User: The target is a DUF1428 domain-containing protein from Bacillaceae.
Target sequence: MYTTIYIYRVKRENVESFLDINEKASEIYLANGALEDNTYLADDISGDHGCSGLVDLIDIKDNEVVLFGQTVFRNKSHCEAVMKLVNDDEEINKLFNDMTEIIDLSKVVTASFIKAVN
Starting nanobody, numbered sequentially along the chain: EVQLVESGGGLVQPGGSLRLSCAASGFTISSYYMSWVRQAPGKGLEWIGRINSKGWTVYNPSLKSLVTISRDNSKNTLYLQMNSLRAEDTATYYCATDSGGKFFGLNFDYWGQGTTVTVSS

Predicted complex (target, then binder):
């Protein structure tokens, strides 16, 4: 399993548009072979039990909503194959353009992970 | 074996224009997502834009009116056209292969060494 995660900071007035664009993109990823594509609203990101919270690591403005996203693939090669199909999709390119108008891409946190064995 | 070599940087006056080139070897650029990224002195990386395998582009909204990304598949070369340059556009400019994210190319696998653009009167 190979997964890519995203932490979004979205202005409150743009959250509905963000979720609409994101859901449409999710359908395209799943149709092209992604195993899962999930998006979550932040619930508790303040840290607990001696652990740091996301609030300690990223700058979150009062007018922003925090969301977590992930896309799951069988492995890195599968991710690359799916991304090739998706990024050639005309609708995804339009959705990407729409997304850049409502979020600051430089403020999106992303990382990729390989499932640890056992 | 994958190599990306940027060129075309230099000194340019405010209001001027410049075209940067990125020559690729070891792979076919039309098979990859390619991005331009810049880093001003003492600043973090700033994504400029991306071109996909079909030639479709997406740009950073703050730069959209100033830049155009194109490629020449016969020369395996990526271009960045910059217009109306300002002092704040002084930076090292990199091309990179972009393995992509859901909406943005923030996972750059291979980078060039960069070409420096200085905007000064």

Reply: All the structures and binding outcomes here come from prediction rather than measurement.

User: Is binding lost when the nanobody's CDR3 takes the edit Gly101 to Ile?

Reply: No, predicted binding is about the same. Neither the start nor this mutant can be placed reliably on the target, so there are no contacts to compare. The start remains the current lead.

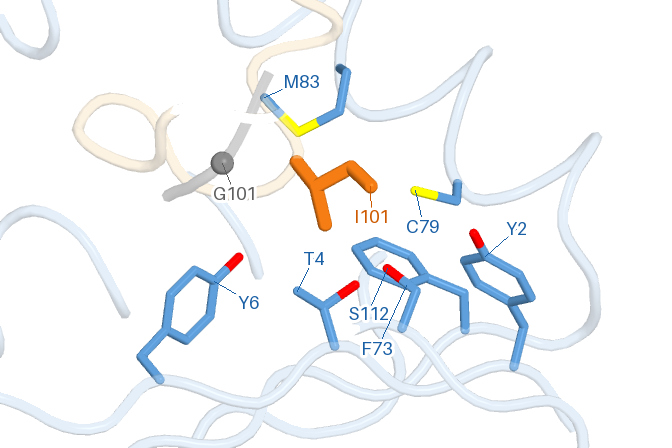
Gly101 to Ile, with the old residue in gray, the new one in orange, and target residues including Tyr6, Phe73 and Met83 in blue. Only one of the repeated predictions is pictured each time, with dashes for its possible hydrogen bonds; only those that persist from model to model count as bonds in the text.

User: Is a mutant with Tyr33 to Asn in CDR1, Val58 to Leu in CDR2 and Gly100 to Ser in CDR3 a stronger or weaker binder?

Reply: Weaker, by prediction. Its placement is also uncertain, so contacts offer no explanation, and no single edit can be blamed. All three are dropped.

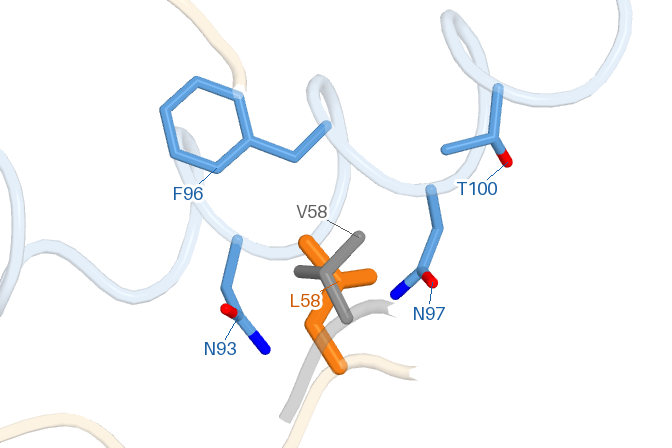
Val58 to Leu, with target Asn93, Phe96, Asn97 and Thr100.

User: Would you expect Ser99 to Lys, in CDR3, to destabilise the complex?

Reply: No, the complex is predicted to be stabilised, and this becomes the current lead. The nanobody now settles into a defined position. Lys99 only grazes target Met83, however, so its direct contacts do not account for the gain.

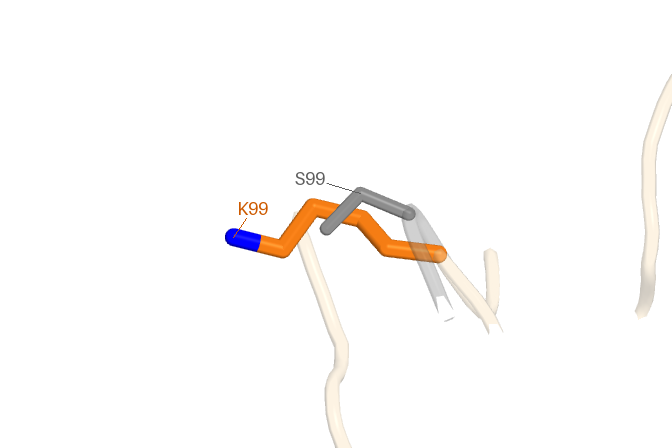
Ser99 to Lys, with no target residue near enough to show.

User: Might Gly105 to Val, also in CDR3, be expected to weaken binding?

Reply: No, better binding is expected, and Val105 is kept. Glycine only brushes target Leu105 and Val108, whereas valine rests against target Phe96, Leu105 and Ser106. Its branched side chain probably covers a largely hydrophobic patch that glycine cannot. That seems to outweigh losses elsewhere, including a backbone hydrogen bond from binder Gly101 to target Tyr29.

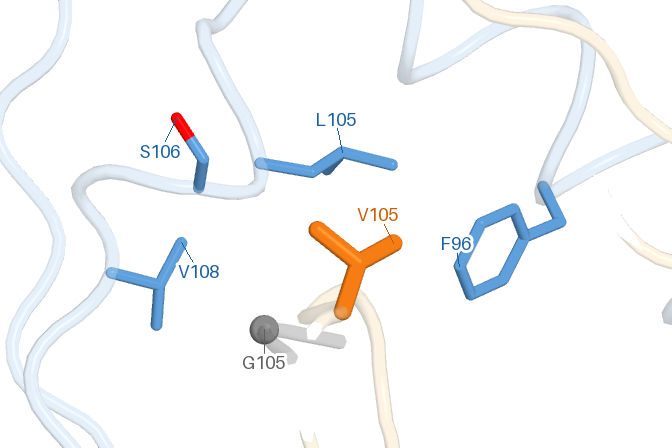
Gly105 to Val, with target Phe96, Leu105, Ser106 and Val108.

User: True or false: Lys102 to Ile, in CDR3, strengthens binding.

Reply: False; predicted binding gets weaker, so Lys102 stays. The lysine forms a salt bridge with target Asp37 and a hydrogen bond to Asn22, while its backbone bonds to Tyr6 and Tyr29. Isoleucine still lies against those tyrosines but makes none of these bonds. The nanobody shifts, and its Phe103 leaves target Ile21, Leu95 and Phe96. Lysine's charged tip probably helps anchor the loop.

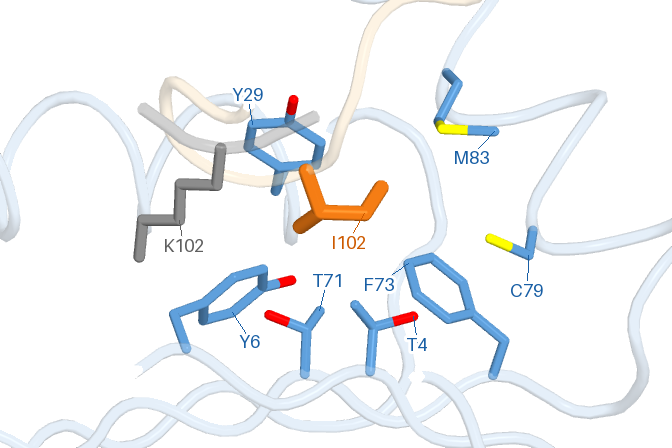
Lys102 to Ile, with target residues including Tyr6, Tyr29, Phe73 and Met83.

User: Is the CDR3 mutant Gly101 to Asp a poorer binder than the current lead?

Reply: Yes, it is predicted to be poorer and is set aside. Both residues touch the target only lightly, but with aspartate, neighbouring binder Lys102 loses its hydrogen bonds to target Tyr6, Asn22 and Tyr29. An unpaired charge near target Met83 may unsettle the loop.

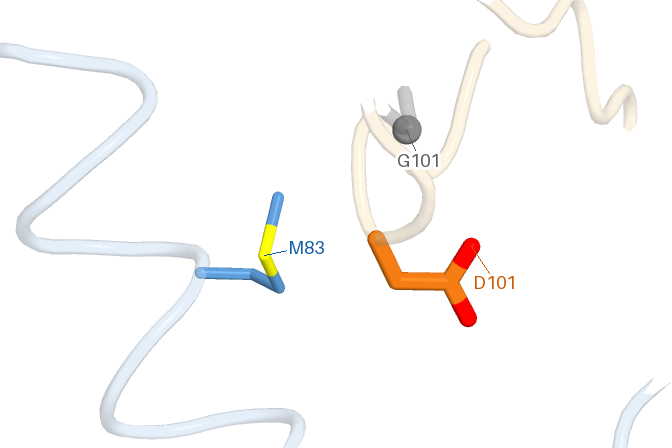
Gly101 to Asp near target Met83, with the old binder laid onto the new pose.

User: Is binding lost with Trp56 to Asn, in CDR2?

Reply: Yes, predicted binding declines sharply, and the edit is dropped. Tryptophan spreads across target Asp88, Asp89, Glu90 and Asn93, whereas the mutant has no dependable placement at all. A small polar side chain probably offers too little surface to replace the ring.

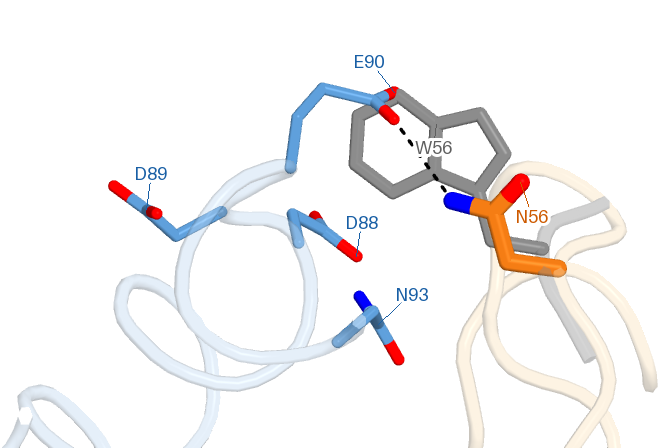
Trp56 to Asn, with target Asp88, Asp89, Glu90 and Asn93.

User: Does Tyr33 to Leu, in CDR1, give a stronger or weaker binder?

Reply: Stronger in the prediction, so Leu33 joins the current lead. Both side chains sit against target Asn87, and the contacts do not explain the difference. The smaller leucine may simply fit that spot more easily.

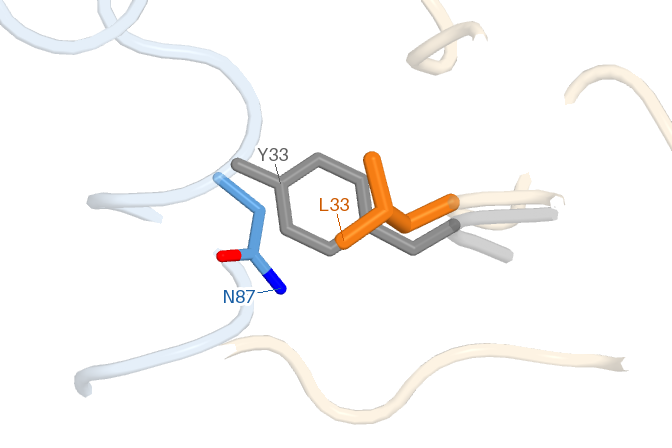
Tyr33 to Leu, with target Asn87.

User: Would you expect Lys99 to Leu, in CDR3, to destabilise the complex?

Reply: No, computed stability stays about the same, and Lys99 remains. Either residue hydrogen-bonds to target Asn87 through its backbone, which suggests that the positive charge matters little here.

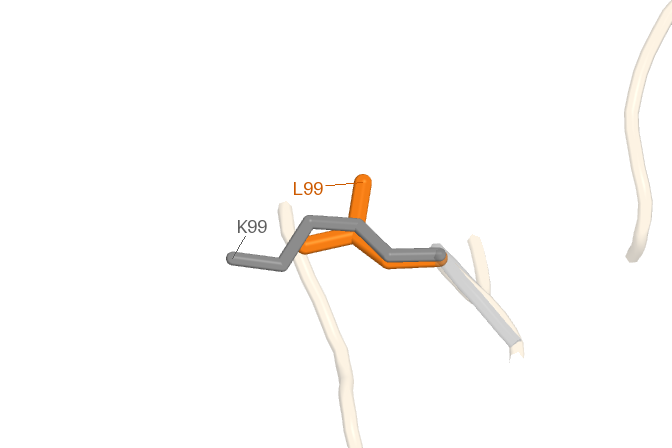
Lys99 to Leu, with no target residue close enough to draw.

User: Might the CDR1 mutant Leu33 to Phe bind more poorly?

Reply: Yes, much poorer binding is expected, so Leu33 stays. Phenylalanine still meets target Asn87, but binder Ser53, Thr57 and Lys99 lose their backbone hydrogen bonds to target Asp88, Asn97 and Asn87, respectively. Lys99 also ends up near the like charge of target Lys76. Since leucine outperforms both tyrosine and phenylalanine, a ring may be too bulky here.

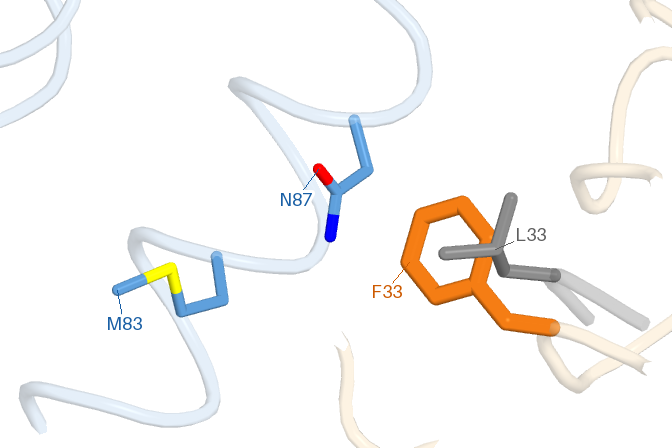
Leu33 to Phe, with target Met83 and Asn87.

User: True or false: combining Gly100 to Thr, Phe103 to Val and Phe104 to Met in CDR3 strengthens binding.

Reply: False; modelled binding gets far weaker, and none is kept. Phe103 nestles among target Ile21, Asn22, Ala25, Leu95, Phe96 and Met99, while valine scarcely reaches Phe96. Methionine gives up Phe104's packing against target Tyr6, Val108 and Thr110, and position 100 makes little contact either way. The nanobody also shifts. Lost hydrophobic burial is a plausible cause, though the edits cannot be separated.

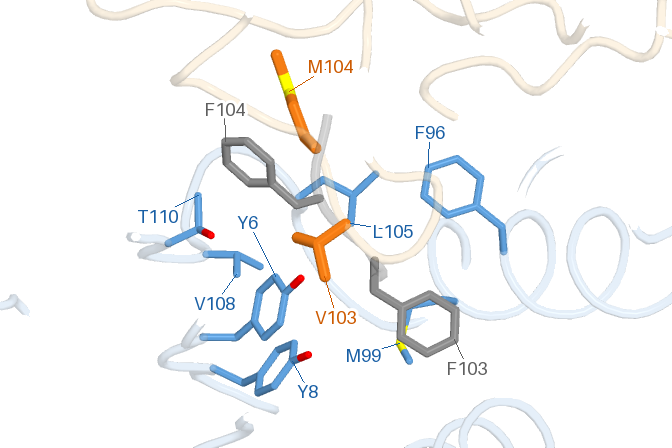
Phe103 to Val and Phe104 to Met, with target residues including Tyr6, Phe96, Met99 and Val108.

User: Is the CDR2 mutant Asn52 to Tyr a poorer binder than the current lead?

Reply: Yes, far poorer by prediction, so Asn52 stays. Its hydrogen bond to the backbone of target Asn87 gives way to ring packing against Asn87 and Asn93. Nearby, binder Ser53 and Thr57 lose their backbone bonds to the target. New contacts appear, including a salt bridge from binder Lys64 to target Glu101, but apparently cannot replace that close polar fit.

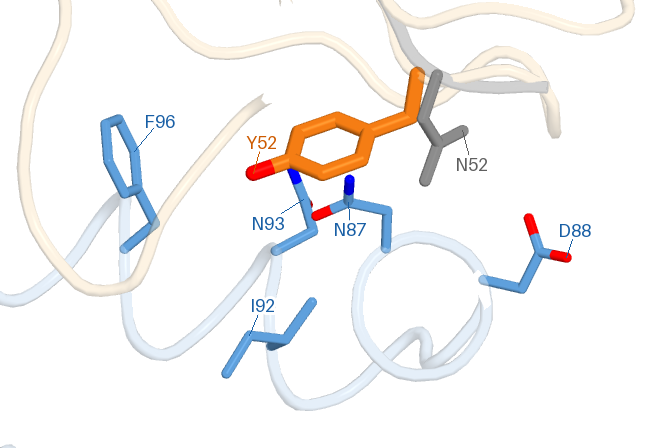
Asn52 to Tyr, with target residues including Asn87, Asp88 and Asn93.

User: Is binding lost with Trp56 to Phe in CDR2, plus Gly101 to Ala and Phe104 to Gly in CDR3?

Reply: No, predicted binding improves, and all three enter the current lead. Phe56 keeps tryptophan's contact with target Asn93 but releases Asp89 and Glu90. Ala101 packs against target Tyr6, which position 104 no longer reaches. Binder Arg50 gains a hydrogen bond to target Asn93, and framework Trp47 meets target Phe96 as binder Val105 leaves it.

No edit can take the credit alone. Still, the ring at 104 is dispensable in this combination, hinting that its loss may not be what hurts the mutant carrying Val103 and Met104.

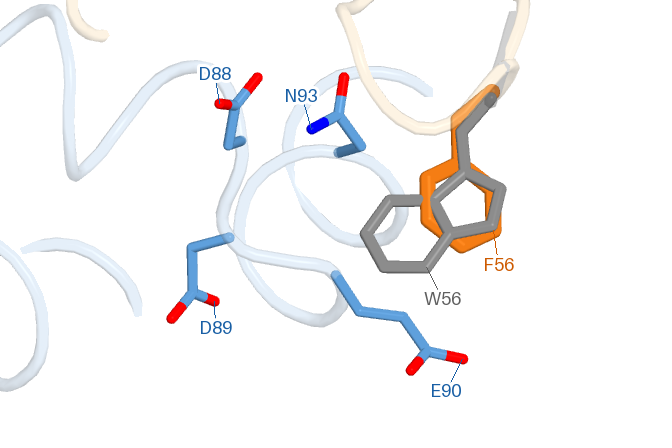
Trp56 to Phe, with target Asp88, Asp89, Glu90 and Asn93.

User: Is a mutant with Arg50 to Trp and Asn52 to Arg in CDR2, plus Lys102 to Asn in CDR3, stronger or weaker?

Reply: Much weaker in the prediction, and it is discarded. It cannot be positioned reliably on the target. The edits remove the side chains that bond to target Asn93, to the Asn87 backbone, and to Asn22 and Asp37, respectively. Losing these polar anchors together probably explains the decline, though each one's share is unknown.

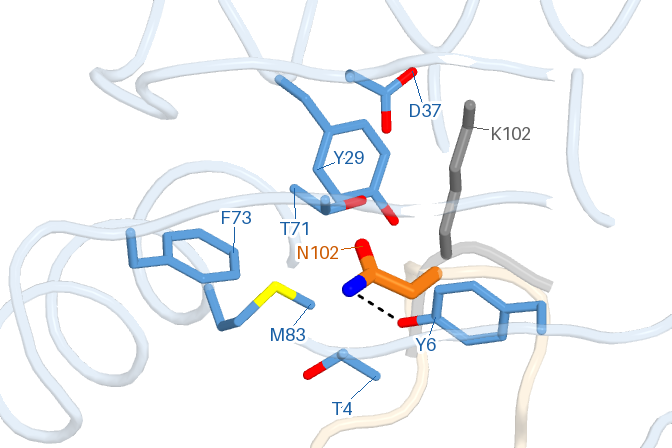
Lys102 to Asn, with target residues including Tyr6, Tyr29 and Asp37.

User: Would you expect Ser53 to Leu and Phe56 to Tyr in CDR2, with Ala101 to Phe in CDR3, to destabilise the complex?

Reply: Yes, the complex is predicted to be greatly destabilised, so the current lead stands. Leucine touches target Asp88 but loses serine's hydrogen bonds to it. Tyr56 trades packing against target Asn93 for a hydrogen bond and contact with Glu90, while Phe101 extends beyond target Tyr6 to Thr4 and Thr110. The lost bonds or the added bulk could be responsible, but this mutant cannot distinguish them.

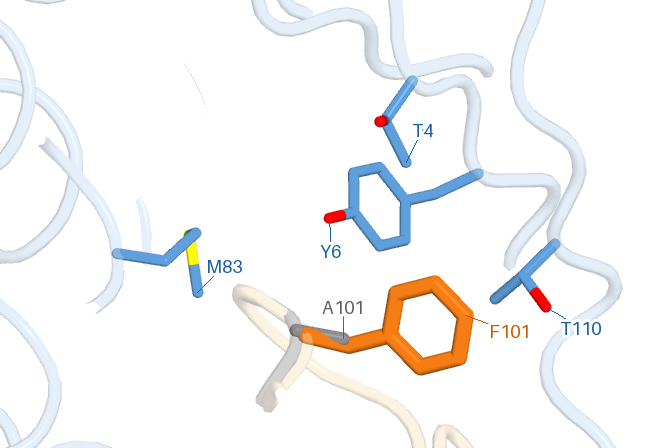
Ala101 to Phe, with target Thr4, Tyr6, Met83 and Thr110.

User: Might the CDR3 mutant Phe103 to Tyr bind more poorly?

Reply: Yes, poorer binding is expected, and Phe103 stays. Tyrosine gains a hydrogen bond to target Asn22 but loses packing against Ile21, Ala25 and Phe96. Binder contacts with target Asp88 and Tyr6 also slip. This mostly nonpolar pocket seems to accept a hydroxyl only at the expense of the ring's fit.

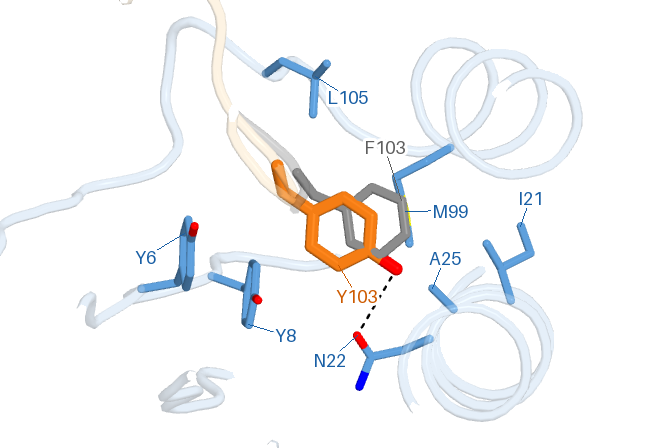
Phe103 to Tyr, with target residues including Tyr8, Ile21, Asn22 and Met99.

User: True or false: Asp98 to His, in CDR3, strengthens binding.

Reply: False; computed binding gets weaker, so Asp98 stays. Aspartate only skims target Asn87, and histidine makes no consistent contact. Binder Leu33 loses its packing against Asn87, although binder Lys99 gains a salt bridge with target Glu80. The contacts give no clear explanation, but Asp98 may help shape the loop.

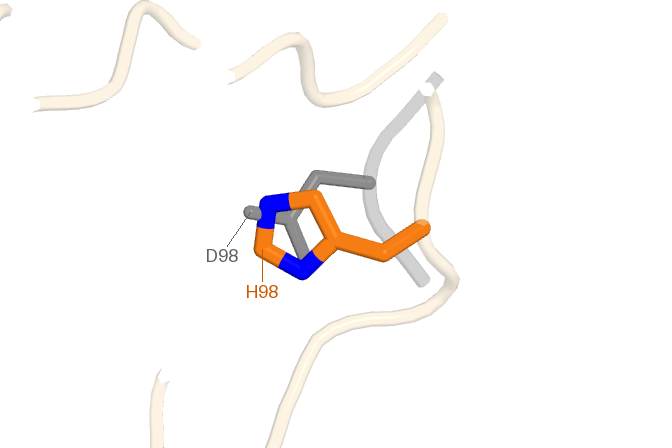
Asp98 to His, with no target residue near enough to show.

User: Which design is best overall?

Reply: The one carrying Tyr33 to Leu, Trp56 to Phe, Ser99 to Lys, Gly101 to Ala, Phe104 to Gly and Gly105 to Val. It is predicted to bind far better than the start, with a confidently modelled interface.
Final sequence: EVQLVESGGGLVQPGGSLRLSCAASGFTISSYLMSWVRQAPGKGLEWIGRINSKGFTVYNPSLKSLVTISRDNSKNTLYLQMNSLRAEDTATYYCATDKGAKFGVLNFDYWGQGTTVTVSS

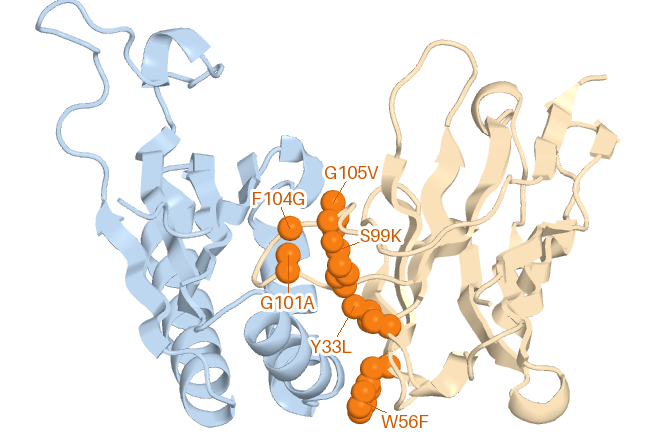
The final complex, with the target in pale blue, the binder in pale orange and side chains that differ from the start as orange spheres.

User: What does this target want from a binder?

Reply: The predictions favor a CDR3 that pairs a charged anchor with hydrophobic packing. Binder Lys102 bonds to target Asp37 and Asn22, with its backbone held by Tyr6 and Tyr29. Binder Phe103 fills the pocket lined by target Tyr8, Ile21, Ala25, Phe96 and Met99, and binder Val105 covers target Leu105 and Ser106. A small residue appears to suit position 101, while 99 accepts lysine or leucine.

Around target Asn87, Asp88 and Asn93, they favor leucine at binder position 33, compact hydrogen-bonding side chains at 52 and 53, and an aromatic ring at 56. Binder Arg50 adds a bond to target Asn93 and joins binder Trp47 and Val58 against target Phe96.

They argue against a ring at 33 or 52, asparagine at 56, histidine at 98, aspartate at 101, isoleucine at 102 and a hydroxyl on the ring at 103. On this surface, new contacts seldom improve predicted binding when they disturb the hydrogen bonds around binder Asn52, Ser53 and Lys102.